Tuning an antibody against alanine--tRNA ligase

The starting design is an antibody Fv whose loops sit across a glycine-rich strand of its target, a segment of bacterial alanine--tRNA ligase. None of these antibodies has been made or tested, so all structures and binding effects are predictions.

Target sequence: MLVLVAAIGDKVNVLVASKTKDVHAGNLVKELAPIVDGRGGGKPDMAMAGGSNQAKIQELLEAVAGKL

Starting design: VH: QVQLQESGPGLVKPSETLSLTCTVSGGSISSGGDLWGWIRQPPGKGLEWIGSIFSSGLTYYNPSLKSRVTISVDTSKNQFSLKMNSMTAADTAVYYCARDHDRTDPDDGYYYIGIFDYWGQGTLVTVSS VL: QSALTQPPSVSGAPGQRVAISCTGSSAKIFVVWAVHWYQQLPRTAPKLLIYGENKRPSGVPDRFSGSQSGTSASLVITGLQPEDEADYFCQSNDNFDQYAVFGTGTKVTVL

Predicted structure:
């Protein structure tokens, strides 16, 4: 599982890629996106979200660590 | 069955502010995690998304309109609203409200976003002196 | 800013097959985001026809089908009927900004 988080301008971009059946990328993005005041979705193997709350990026990363 | 109905004035003078309200029935704005959207269509032309709002107040706007648009929600009245400043003749259009629905499809497991599955009838707004 | 381009019109006789293309400026829209399709009968609101590239909501006949590949999506109507005369719009979301983009629209005429 790969989670990429980037602060670009005043936005947060999130990409989730997964090759494991244990992690559905779209469902993970559904759970993570609200942390950064965002919305996102996608396929089981790849999903993306965009948000606006850059101050919450570390909280998002900690939430990802808790899912592993 | 979710139903949506637009209300507001059909005539707006140039430079003035449009104010529209959408009343939702047959379901609650505050449940289900859906967004509530505004879409417009100039006569004989295509559809333009204006913006969508969660019941929490978190809002997404079309970047070409963002500087003059405000969408708000009133969960106690089961309504959401559009304000658009500085109206011009180019803003003459039918204005629709719609549910902006996200769902995981049970057959392929994909999480789809931005499905406008319920629409109001639309209300014509004319910008004229 | 992104646009989804559709042919302005297509036509066919009853029983024929017509196809409507929807072409985006970025392949990312079609790799991650699915395209949805709407039917707008004359002087009515749009109605959801296809979601998630190829999923038909309850009540939509199986003569309507959708597909996506690369930078393009397609809506196909087989067995064209007079009641299919309408405007058709594709729609998807743009990248990380999470806003909806509608196609330019296609008028289907039944001859």
């Amino acid at each position: 599982m790969l989670v990429l988080v980037a602060a670009i301008g005043d936005k947060v971009n999130v990409l989730v890629a997964s090759k494991t059946k244990d992690v559905h990328a779209g469902n993970l993005v559904k759970e993570l996106a609200p942390i950064v005041d965002g919305r996102g979705g996608g396929k089981p193997d790849m999903a993306m979200a965009g948000g606006s709350n850059q101050a919450k990026i570390q909280e998002l990363l900690e939430a990802v660590a808790g899912k592993l | 069955q979710v139903q949506l109905q637009e209300s507001g004035p059909g005539l707006v003078k140039p430079s003035e502010t449009l104010s529209l309200t959408c009343t939702v029935s047959g379901g609650s704005i505050s449940s289900g995690g859906d967004l509530w959207g505004w879409i417009r269509q100039p006569p004989g032309k295509g559809l333009e998304w204006i913006g969508s709002i969660f019941s929490s107040g978190l809002t997404y706007y079309n970047p070409s309109l963002k500087s003059r648009v405000t969408i708000s929600v009133d969960t106690s009245k089961n309504q959401f609203s559009l304000k658009m400043n500085s109206m011009t003749a180019a803003d003459t259009a039918v204005y629709y409200c719609a549910r902006d629905h996200d769902r995981t499809d049970p057959d392929d497991g994909y999480y789809y976003i931005g499905i406008f599955d319920y629409w109001g009838q639309g209300t014509l707004v004319t910008v004229s002196s | 800013q992104s646009a989804l381009t559709q042919p302005p019109s297509v036509s066919g006789a009853p029983g024929q097959r017509v196809a409507i293309s929807c072409t985006g400026s970025s392949a990312k829209i079609f790799v991650v985001w699915a395209v949805h399709w709407y039917q707008q009968l004359p002087r009515t609101a749009p109605k959801l026809l296809i979601y998630g590239e190829n999923k038909r909501p309850s009540g939509v006949p199986d003569r309507f089908s959708g597909s996506q590949s690369g930078t393009s999506a397609s809506l196909v109507i087989t067995g064209l009927q007079p009641e299919d005369e309408a405007d058709y719009f594709c729609q998807s979301n743009d990248n990380f900004d999470q806003y909806a983009v509608f196609g330019t629209g296609t008028k289907v005429t039944v001859l």

Residues are numbered sequentially along each chain. Target Arg39 forms salt bridges with heavy-chain Asp100 and Asp102, while heavy-chain Leu35 and Tyr60 and light-chain Gln98 gather around it. Heavy-chain Tyr111 and light-chain Trp33 lie over target Gly40 and Gly41. Light-chain Val32, Trp33 and Phe96 meet target Met48, and light-chain Asp97 pairs with target Lys11. Each step mutates the parent sequence, meaning the best design so far.

Problem: What happens on changing heavy-chain glycine 109 to proline and tyrosine 110 to leucine?

Solution: Predicted affinity decreases. In CDR-H3, Pro109 keeps the backbone hydrogen bond to target His24 and adds packing there. Leu110 also bonds to His24 and, like the tyrosine, rests against target Lys43 and Pro44. These contacts do not explain the decline.

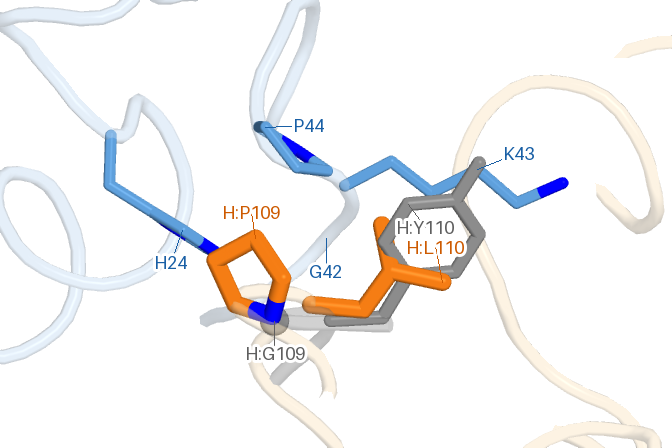
Heavy-chain glycine 109 to proline and tyrosine 110 to leucine, with old side chains gray, new ones orange, and target His24, Lys43 and Pro44 blue. Here and below, any dashes link polar atoms that lie close in one sampled model; some don't hold up in repeat predictions, and the text doesn't count them.

Problem: What about heavy-chain tyrosine 110 to asparagine alone?

Solution: The modelled interface improves, and this becomes the parent sequence. Position 110 trades packing against target Lys43 and Pro44 for a hydrogen bond to His24, a natural partner for a small amide. Light-chain Phe30 gains a backbone bond to target Lys43, and light-chain Phe96 reaches target Val14 and Leu15. These gains appear to outweigh heavy-chain Tyr111 losing its hold on target Gly40 through Gly42.

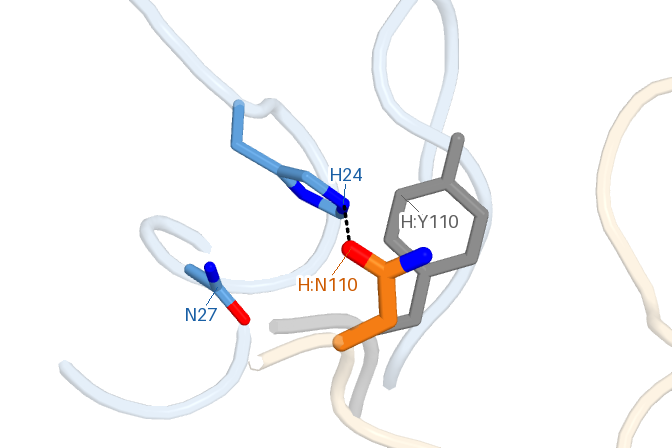
Heavy-chain tyrosine 110 to asparagine near target His24 and Asn27, with the old binder overlaid on the new pose.

Problem: How does the design respond to heavy-chain leucine 35 to tyrosine with light-chain phenylalanine 96 to methionine?

Solution: It is expected to be a weaker binder. Tyr35 lies against target Arg39, as leucine does. In CDR-L3, Phe96 covers target Asn13, Val14, Leu15 and Met48 and shares a backbone hydrogen bond with Gly50, whereas Met96 retains only Asn13. That shrinking footprint is the likelier cause.

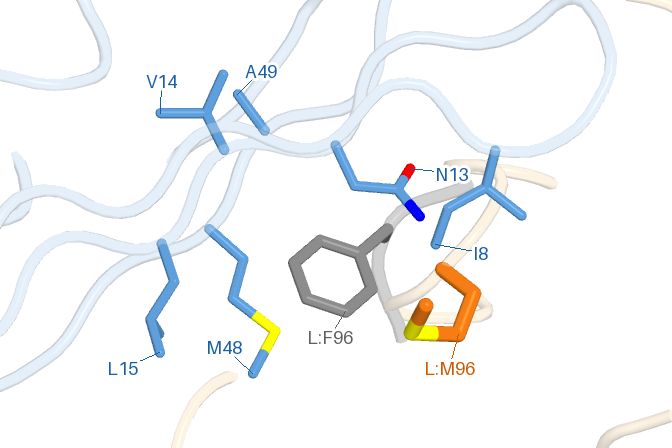
Light-chain phenylalanine 96 to methionine beside target Asn13, Val14, Leu15 and Met48.

Problem: What follows from light-chain phenylalanine 30 to isoleucine and valine 32 to alanine?

Solution: The modelled interface deteriorates. Neither CDR-L1 position keeps a stable contact: the backbone bond from position 30 to target Lys43 disappears, as does the valine's packing against Met46, Ala47 and Met48. Light-chain Trp33 also leaves target Met48. Alanine may be too short for this nonpolar patch, though the two mutations cannot be separated.

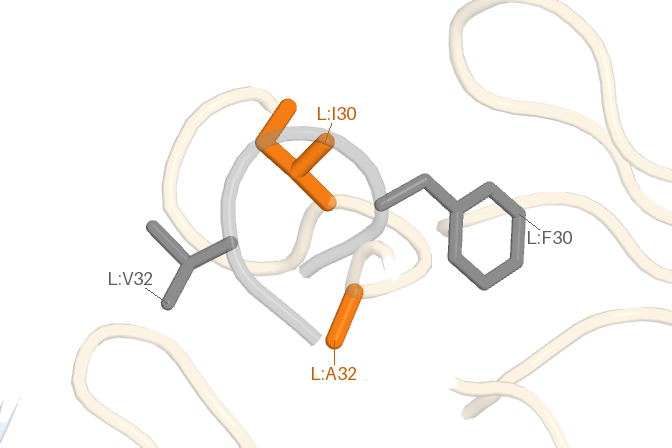
Light-chain phenylalanine 30 to isoleucine and valine 32 to alanine, with the old binder overlaid on the new pose.

Problem: How do heavy-chain tyrosine 111 to leucine and light-chain valine 32 to asparagine fare?

Solution: Together they are expected to hurt. The pose shifts, and Leu111 keeps target Lys30 while adding Gly26, Gly41 and a backbone bond to Gly42. Asn32, however, leaves the target's methionines and only grazes Gly41 and Gly42. A polar amide probably suits that greasy patch less than valine does.

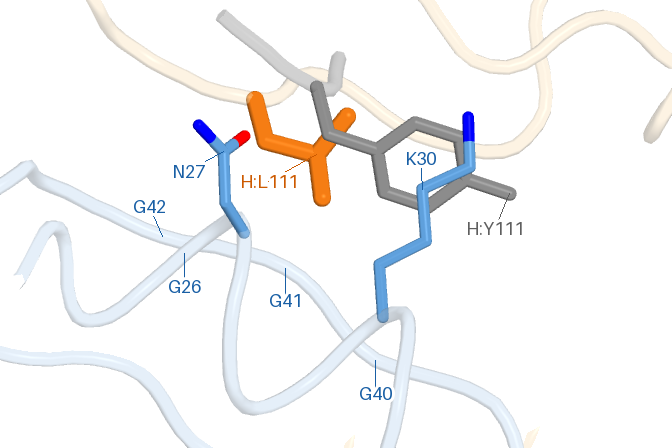
Heavy-chain tyrosine 111 to leucine near target Gly26, Lys30, Gly41 and Gly42.

Problem: What comes of heavy-chain asparagine 110 to arginine with light-chain glutamine 98 to serine?

Solution: Predicted affinity decreases. Arg110 gives up the hydrogen bond to target His24 and merely brushes Pro44. Ser98 stays against target Arg39 but lacks glutamine's bond to its backbone. Either lost polar contact could contribute.

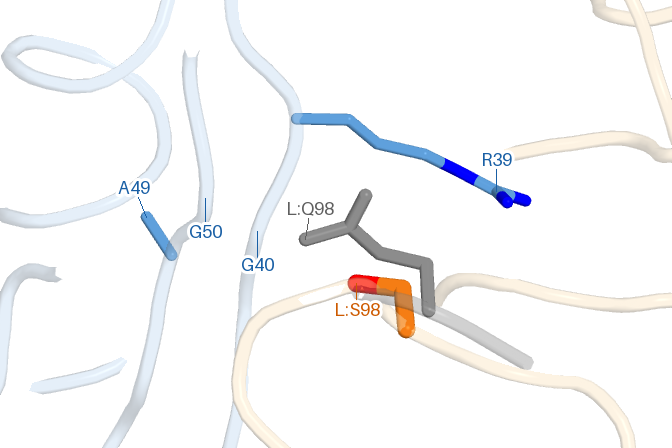
Light-chain glutamine 98 to serine beside target Arg39 and Gly40.

Problem: What if heavy-chain tyrosine 60 to glutamine joins light-chain valine 32 to leucine and glutamine 98 to serine?

Solution: The modelled interface deteriorates sharply. Gln60, like the tyrosine here, makes only glancing contact. Leu32 keeps target Met48 but loses Met46 and Ala47, suggesting that shape matters as well as hydrophobicity. Ser98 preserves the bond to target Arg39 this time, while hydrogen bonds to target His24, Lys30 and Lys43 vanish elsewhere. No single mutation can be blamed.

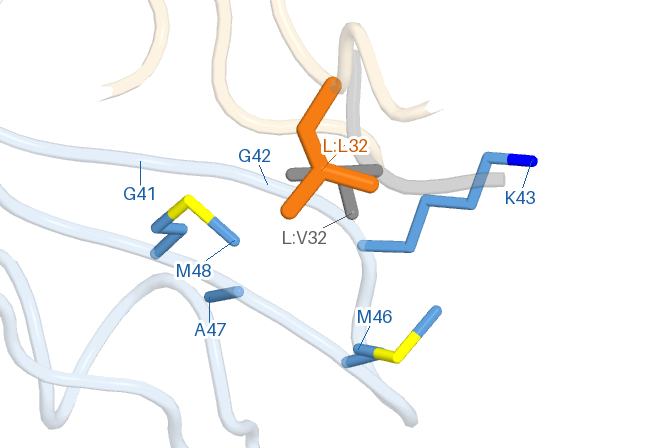
Light-chain valine 32 to leucine beside target Met46, Ala47 and Met48.

Problem: What does light-chain phenylalanine 96 to methionine do by itself?

Solution: It is expected to hurt. Met96 again holds only target Asn13, losing Val14, Leu15, Met48 and the backbone bond to Gly50. With the mutation isolated, a fair inference is that a broad, rigid ring covers these strands better than a flexible chain.

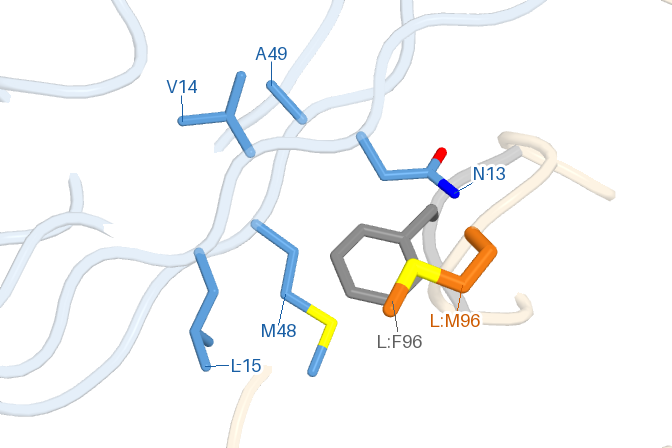
Light-chain phenylalanine 96 to methionine near target Asn13, Leu15 and Met48.

Problem: What is the effect of light-chain glutamate 53 to lysine?

Solution: Predicted affinity decreases steeply. In the parent sequence, this CDR-L2 glutamate forms a salt bridge with target Lys43. Lysine removes that attraction and puts two positive charges close together, which probably drives the decline. Hydrogen bonds to target His24, Lys30 and Lys43 are also lost elsewhere.

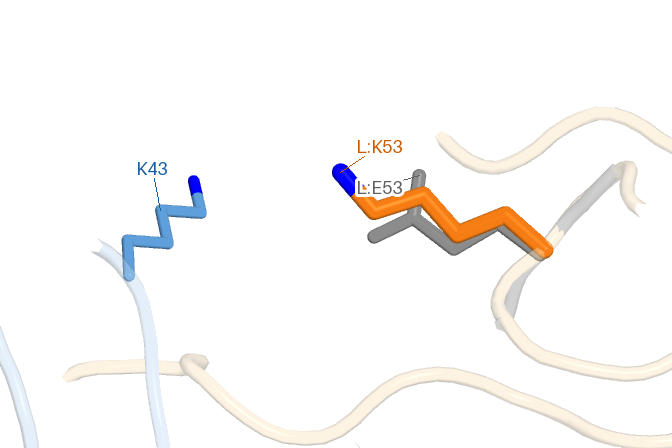
Light-chain glutamate 53 to lysine near target Lys43, with the old binder overlaid on the new pose.

Problem: How does heavy-chain leucine 35 to glutamine combine with light-chain valine 32 to isoleucine and phenylalanine 96 to threonine?

Solution: The result is expected to be a weaker binder. Gln35 adds a hydrogen bond to target Arg39, and Ile32 keeps both target methionines but not Ala47. Little Thr96 only skims the surface that phenylalanine covers, and loses the bond to target Gly50. That loss plausibly outweighs the gain.

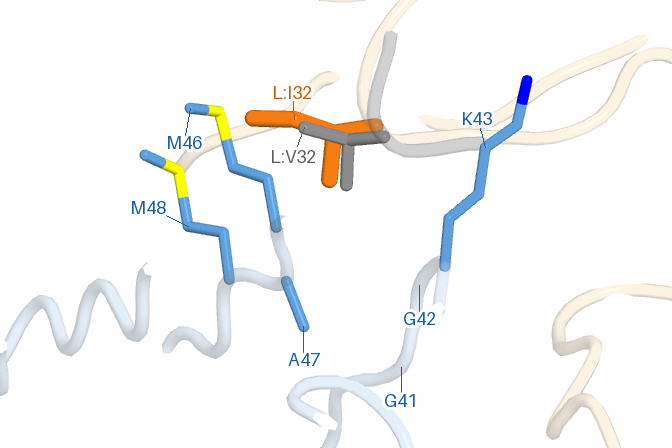
Light-chain valine 32 to isoleucine beside target Met46, Ala47 and Met48.

Problem: What happens with heavy-chain aspartate 102 to phenylalanine and light-chain tryptophan 33 to tyrosine?

Solution: Predicted affinity decreases greatly. The antibody cannot be placed reliably on the target, so its new contacts are unknown. In the parent sequence, Asp102 pairs with target Arg39, and Trp33 covers target Gly41 and Met48. Removing the charge or shrinking the ring could each be costly.

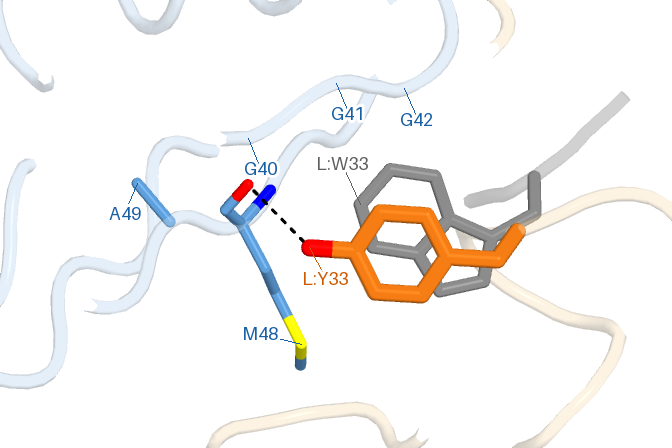
Light-chain tryptophan 33 to tyrosine with target Gly40, Gly41 and Met48.

Problem: What about heavy-chain aspartate 102 to alanine with light-chain phenylalanine 96 to leucine?

Solution: This design is expected to be a much weaker binder. Ala102 cannot form the salt bridge to target Arg39 and finds no lasting replacement. Leu96 retains target Asn13 and Met48 but drops Val14, Leu15 and the Gly50 bond. Lost charge pairing and thinner packing probably both count.

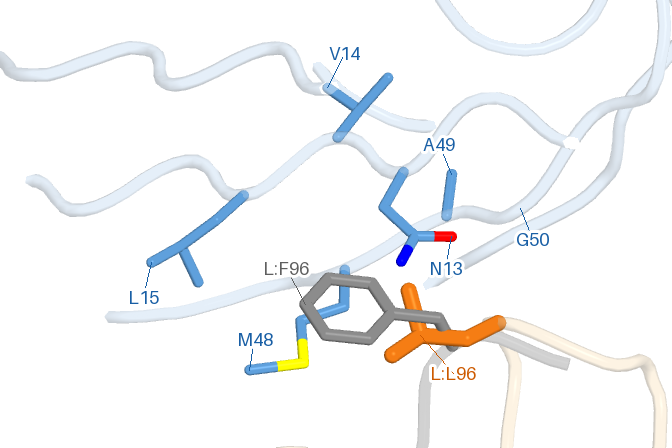
Light-chain phenylalanine 96 to leucine near target Asn13, Leu15, Met48 and Gly50.

Problem: How do heavy-chain glycine 109 to aspartate and light-chain glutamine 98 to aspartate play out?

Solution: The modelled interface deteriorates. Asp109 gains a backbone bond to target His24, where glycine only grazes Asn27. Asp98 still touches target Arg39, but loses the bond to its backbone and forms no salt bridge. Bonds to target Lys30 and Lys43 go too. Simply placing an acid near an arginine seems insufficient.

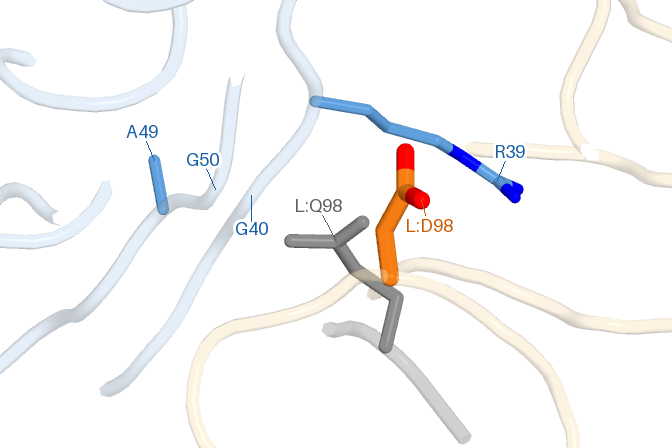
Light-chain glutamine 98 to aspartate beside target Arg39 and Gly40.

Problem: What does heavy-chain isoleucine 113 to phenylalanine bring?

Solution: It is expected to hurt badly. Isoleucine touches target Gly40, and the ring extends that contact to Arg39 and Gly41, yet hydrogen bonds to target His24, Lys30 and Lys43 disappear elsewhere. Extra bulk against the strand may unsettle neighbouring loops, although the contacts alone do not explain so large a decline.

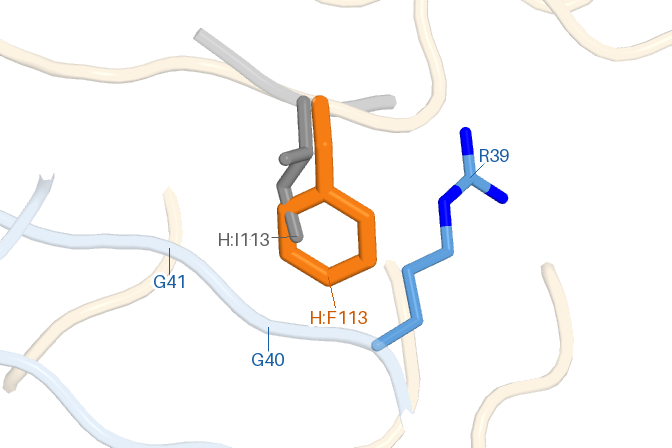
Heavy-chain isoleucine 113 to phenylalanine beside target Arg39, Gly40 and Gly41.

Problem: What results from heavy-chain leucine 35 to tyrosine, leucine 58 to valine and tyrosine 60 to tryptophan?

Solution: Predicted affinity increases, and all three mutations enter the parent sequence. Tyr35 maintains contact with target Arg39, and Val58 with target Asp37. In CDR-H2, Trp60 settles against target Gly38 and Arg39, which the tyrosine only brushes. A larger flat ring may suit the exposed backbone at a glycine, but the credit belongs to the group.

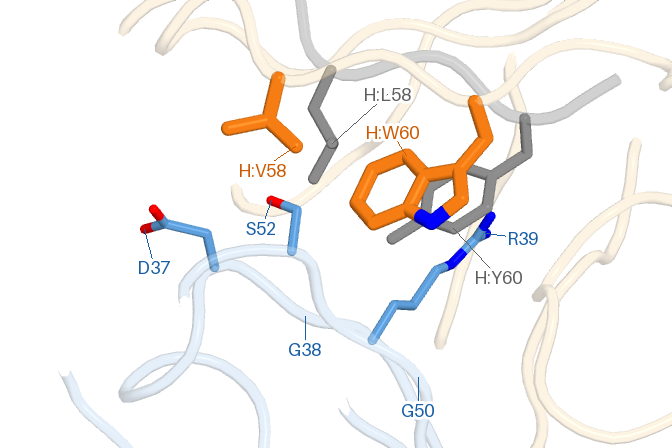
Heavy-chain tyrosine 60 to tryptophan and leucine 58 to valine near target Asp37, Gly38 and Arg39.

Problem: How do heavy-chain threonine 104 to tyrosine and tyrosine 111 to asparagine fare?

Solution: The pair is expected to help, and both are kept. Tyr104 gives up threonine's hydrogen bond to target Lys30 and makes only faint contact. Asn111 keeps target Lys30, bonds to Asn27, meets Gly41 and pairs backbones with Gly42. Heavy-chain Asp102 also gains a salt bridge to target Lys30. This network appears to outweigh further losses, including the bonds from heavy-chain Asn110 to target His24 and light-chain Phe30 to target Lys43, so those bonds seem replaceable. Neither mutation is assessed alone.

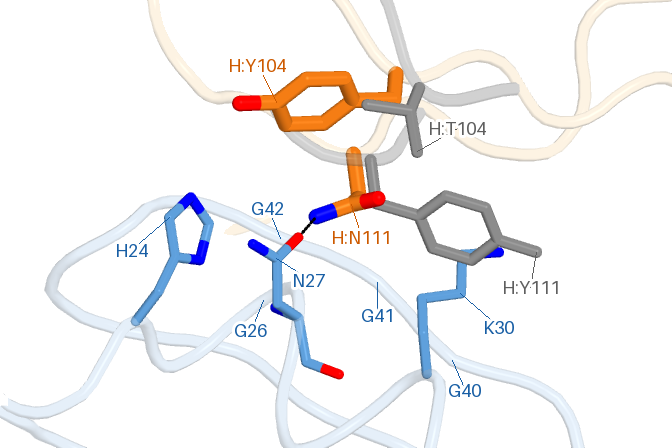
Heavy-chain threonine 104 to tyrosine and tyrosine 111 to asparagine near target His24, Asn27, Lys30 and Gly42.

This last design is the best overall. It carries heavy-chain Tyr35, Val58, Trp60, Tyr104, Asn110 and Asn111 with an unchanged light chain. Its interface is modelled confidently, and it is expected to be a much stronger binder than the starting design.

Final design: VH: QVQLQESGPGLVKPSETLSLTCTVSGGSISSGGDYWGWIRQPPGKGLEWIGSIFSSGVTWYNPSLKSRVTISVDTSKNQFSLKMNSMTAADTAVYYCARDHDRYDPDDGNNYIGIFDYWGQGTLVTVSS VL: QSALTQPPSVSGAPGQRVAISCTGSSAKIFVVWAVHWYQQLPRTAPKLLIYGENKRPSGVPDRFSGSQSGTSASLVITGLQPEDEADYFCQSNDNFDQYAVFGTGTKVTVL

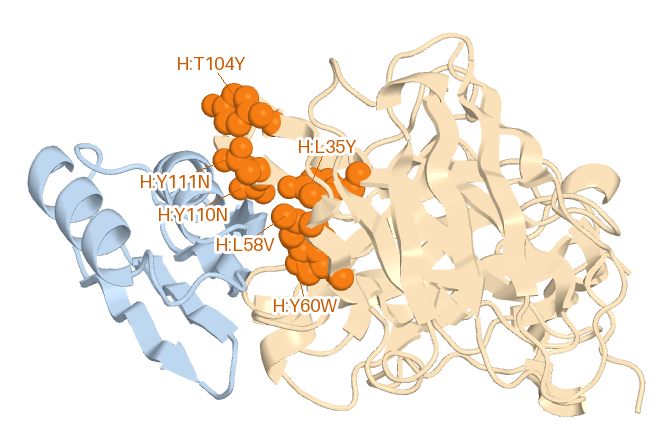
The final complex, with the target pale blue, the binder pale orange and side chains that differ from the start as orange spheres.

The predictions favor acids facing the target's positive charges: heavy-chain Asp100 and Asp102 at Arg39, with Asp102 also reaching Lys30, light-chain Asp97 at Lys11, and glutamate over lysine at light-chain position 53, near Lys43. On the target's strands, they favor compact light-chain Val32 at the methionines, aromatic light-chain Phe96 across Asn13 to Leu15, and the flat rings of light-chain Trp33 and heavy-chain Trp60 over the glycines. Near the target's helix and Lys43, they favor small polar asparagines at heavy-chain positions 110 and 111. The changes they disfavor are reversing the charge at light-chain position 53, removing the ring at light-chain position 96 and adding one at heavy-chain position 113. Replacing heavy-chain Asp102 or light-chain Val32 or Gln98 also looks unfavorable, though that evidence comes only from combined mutations.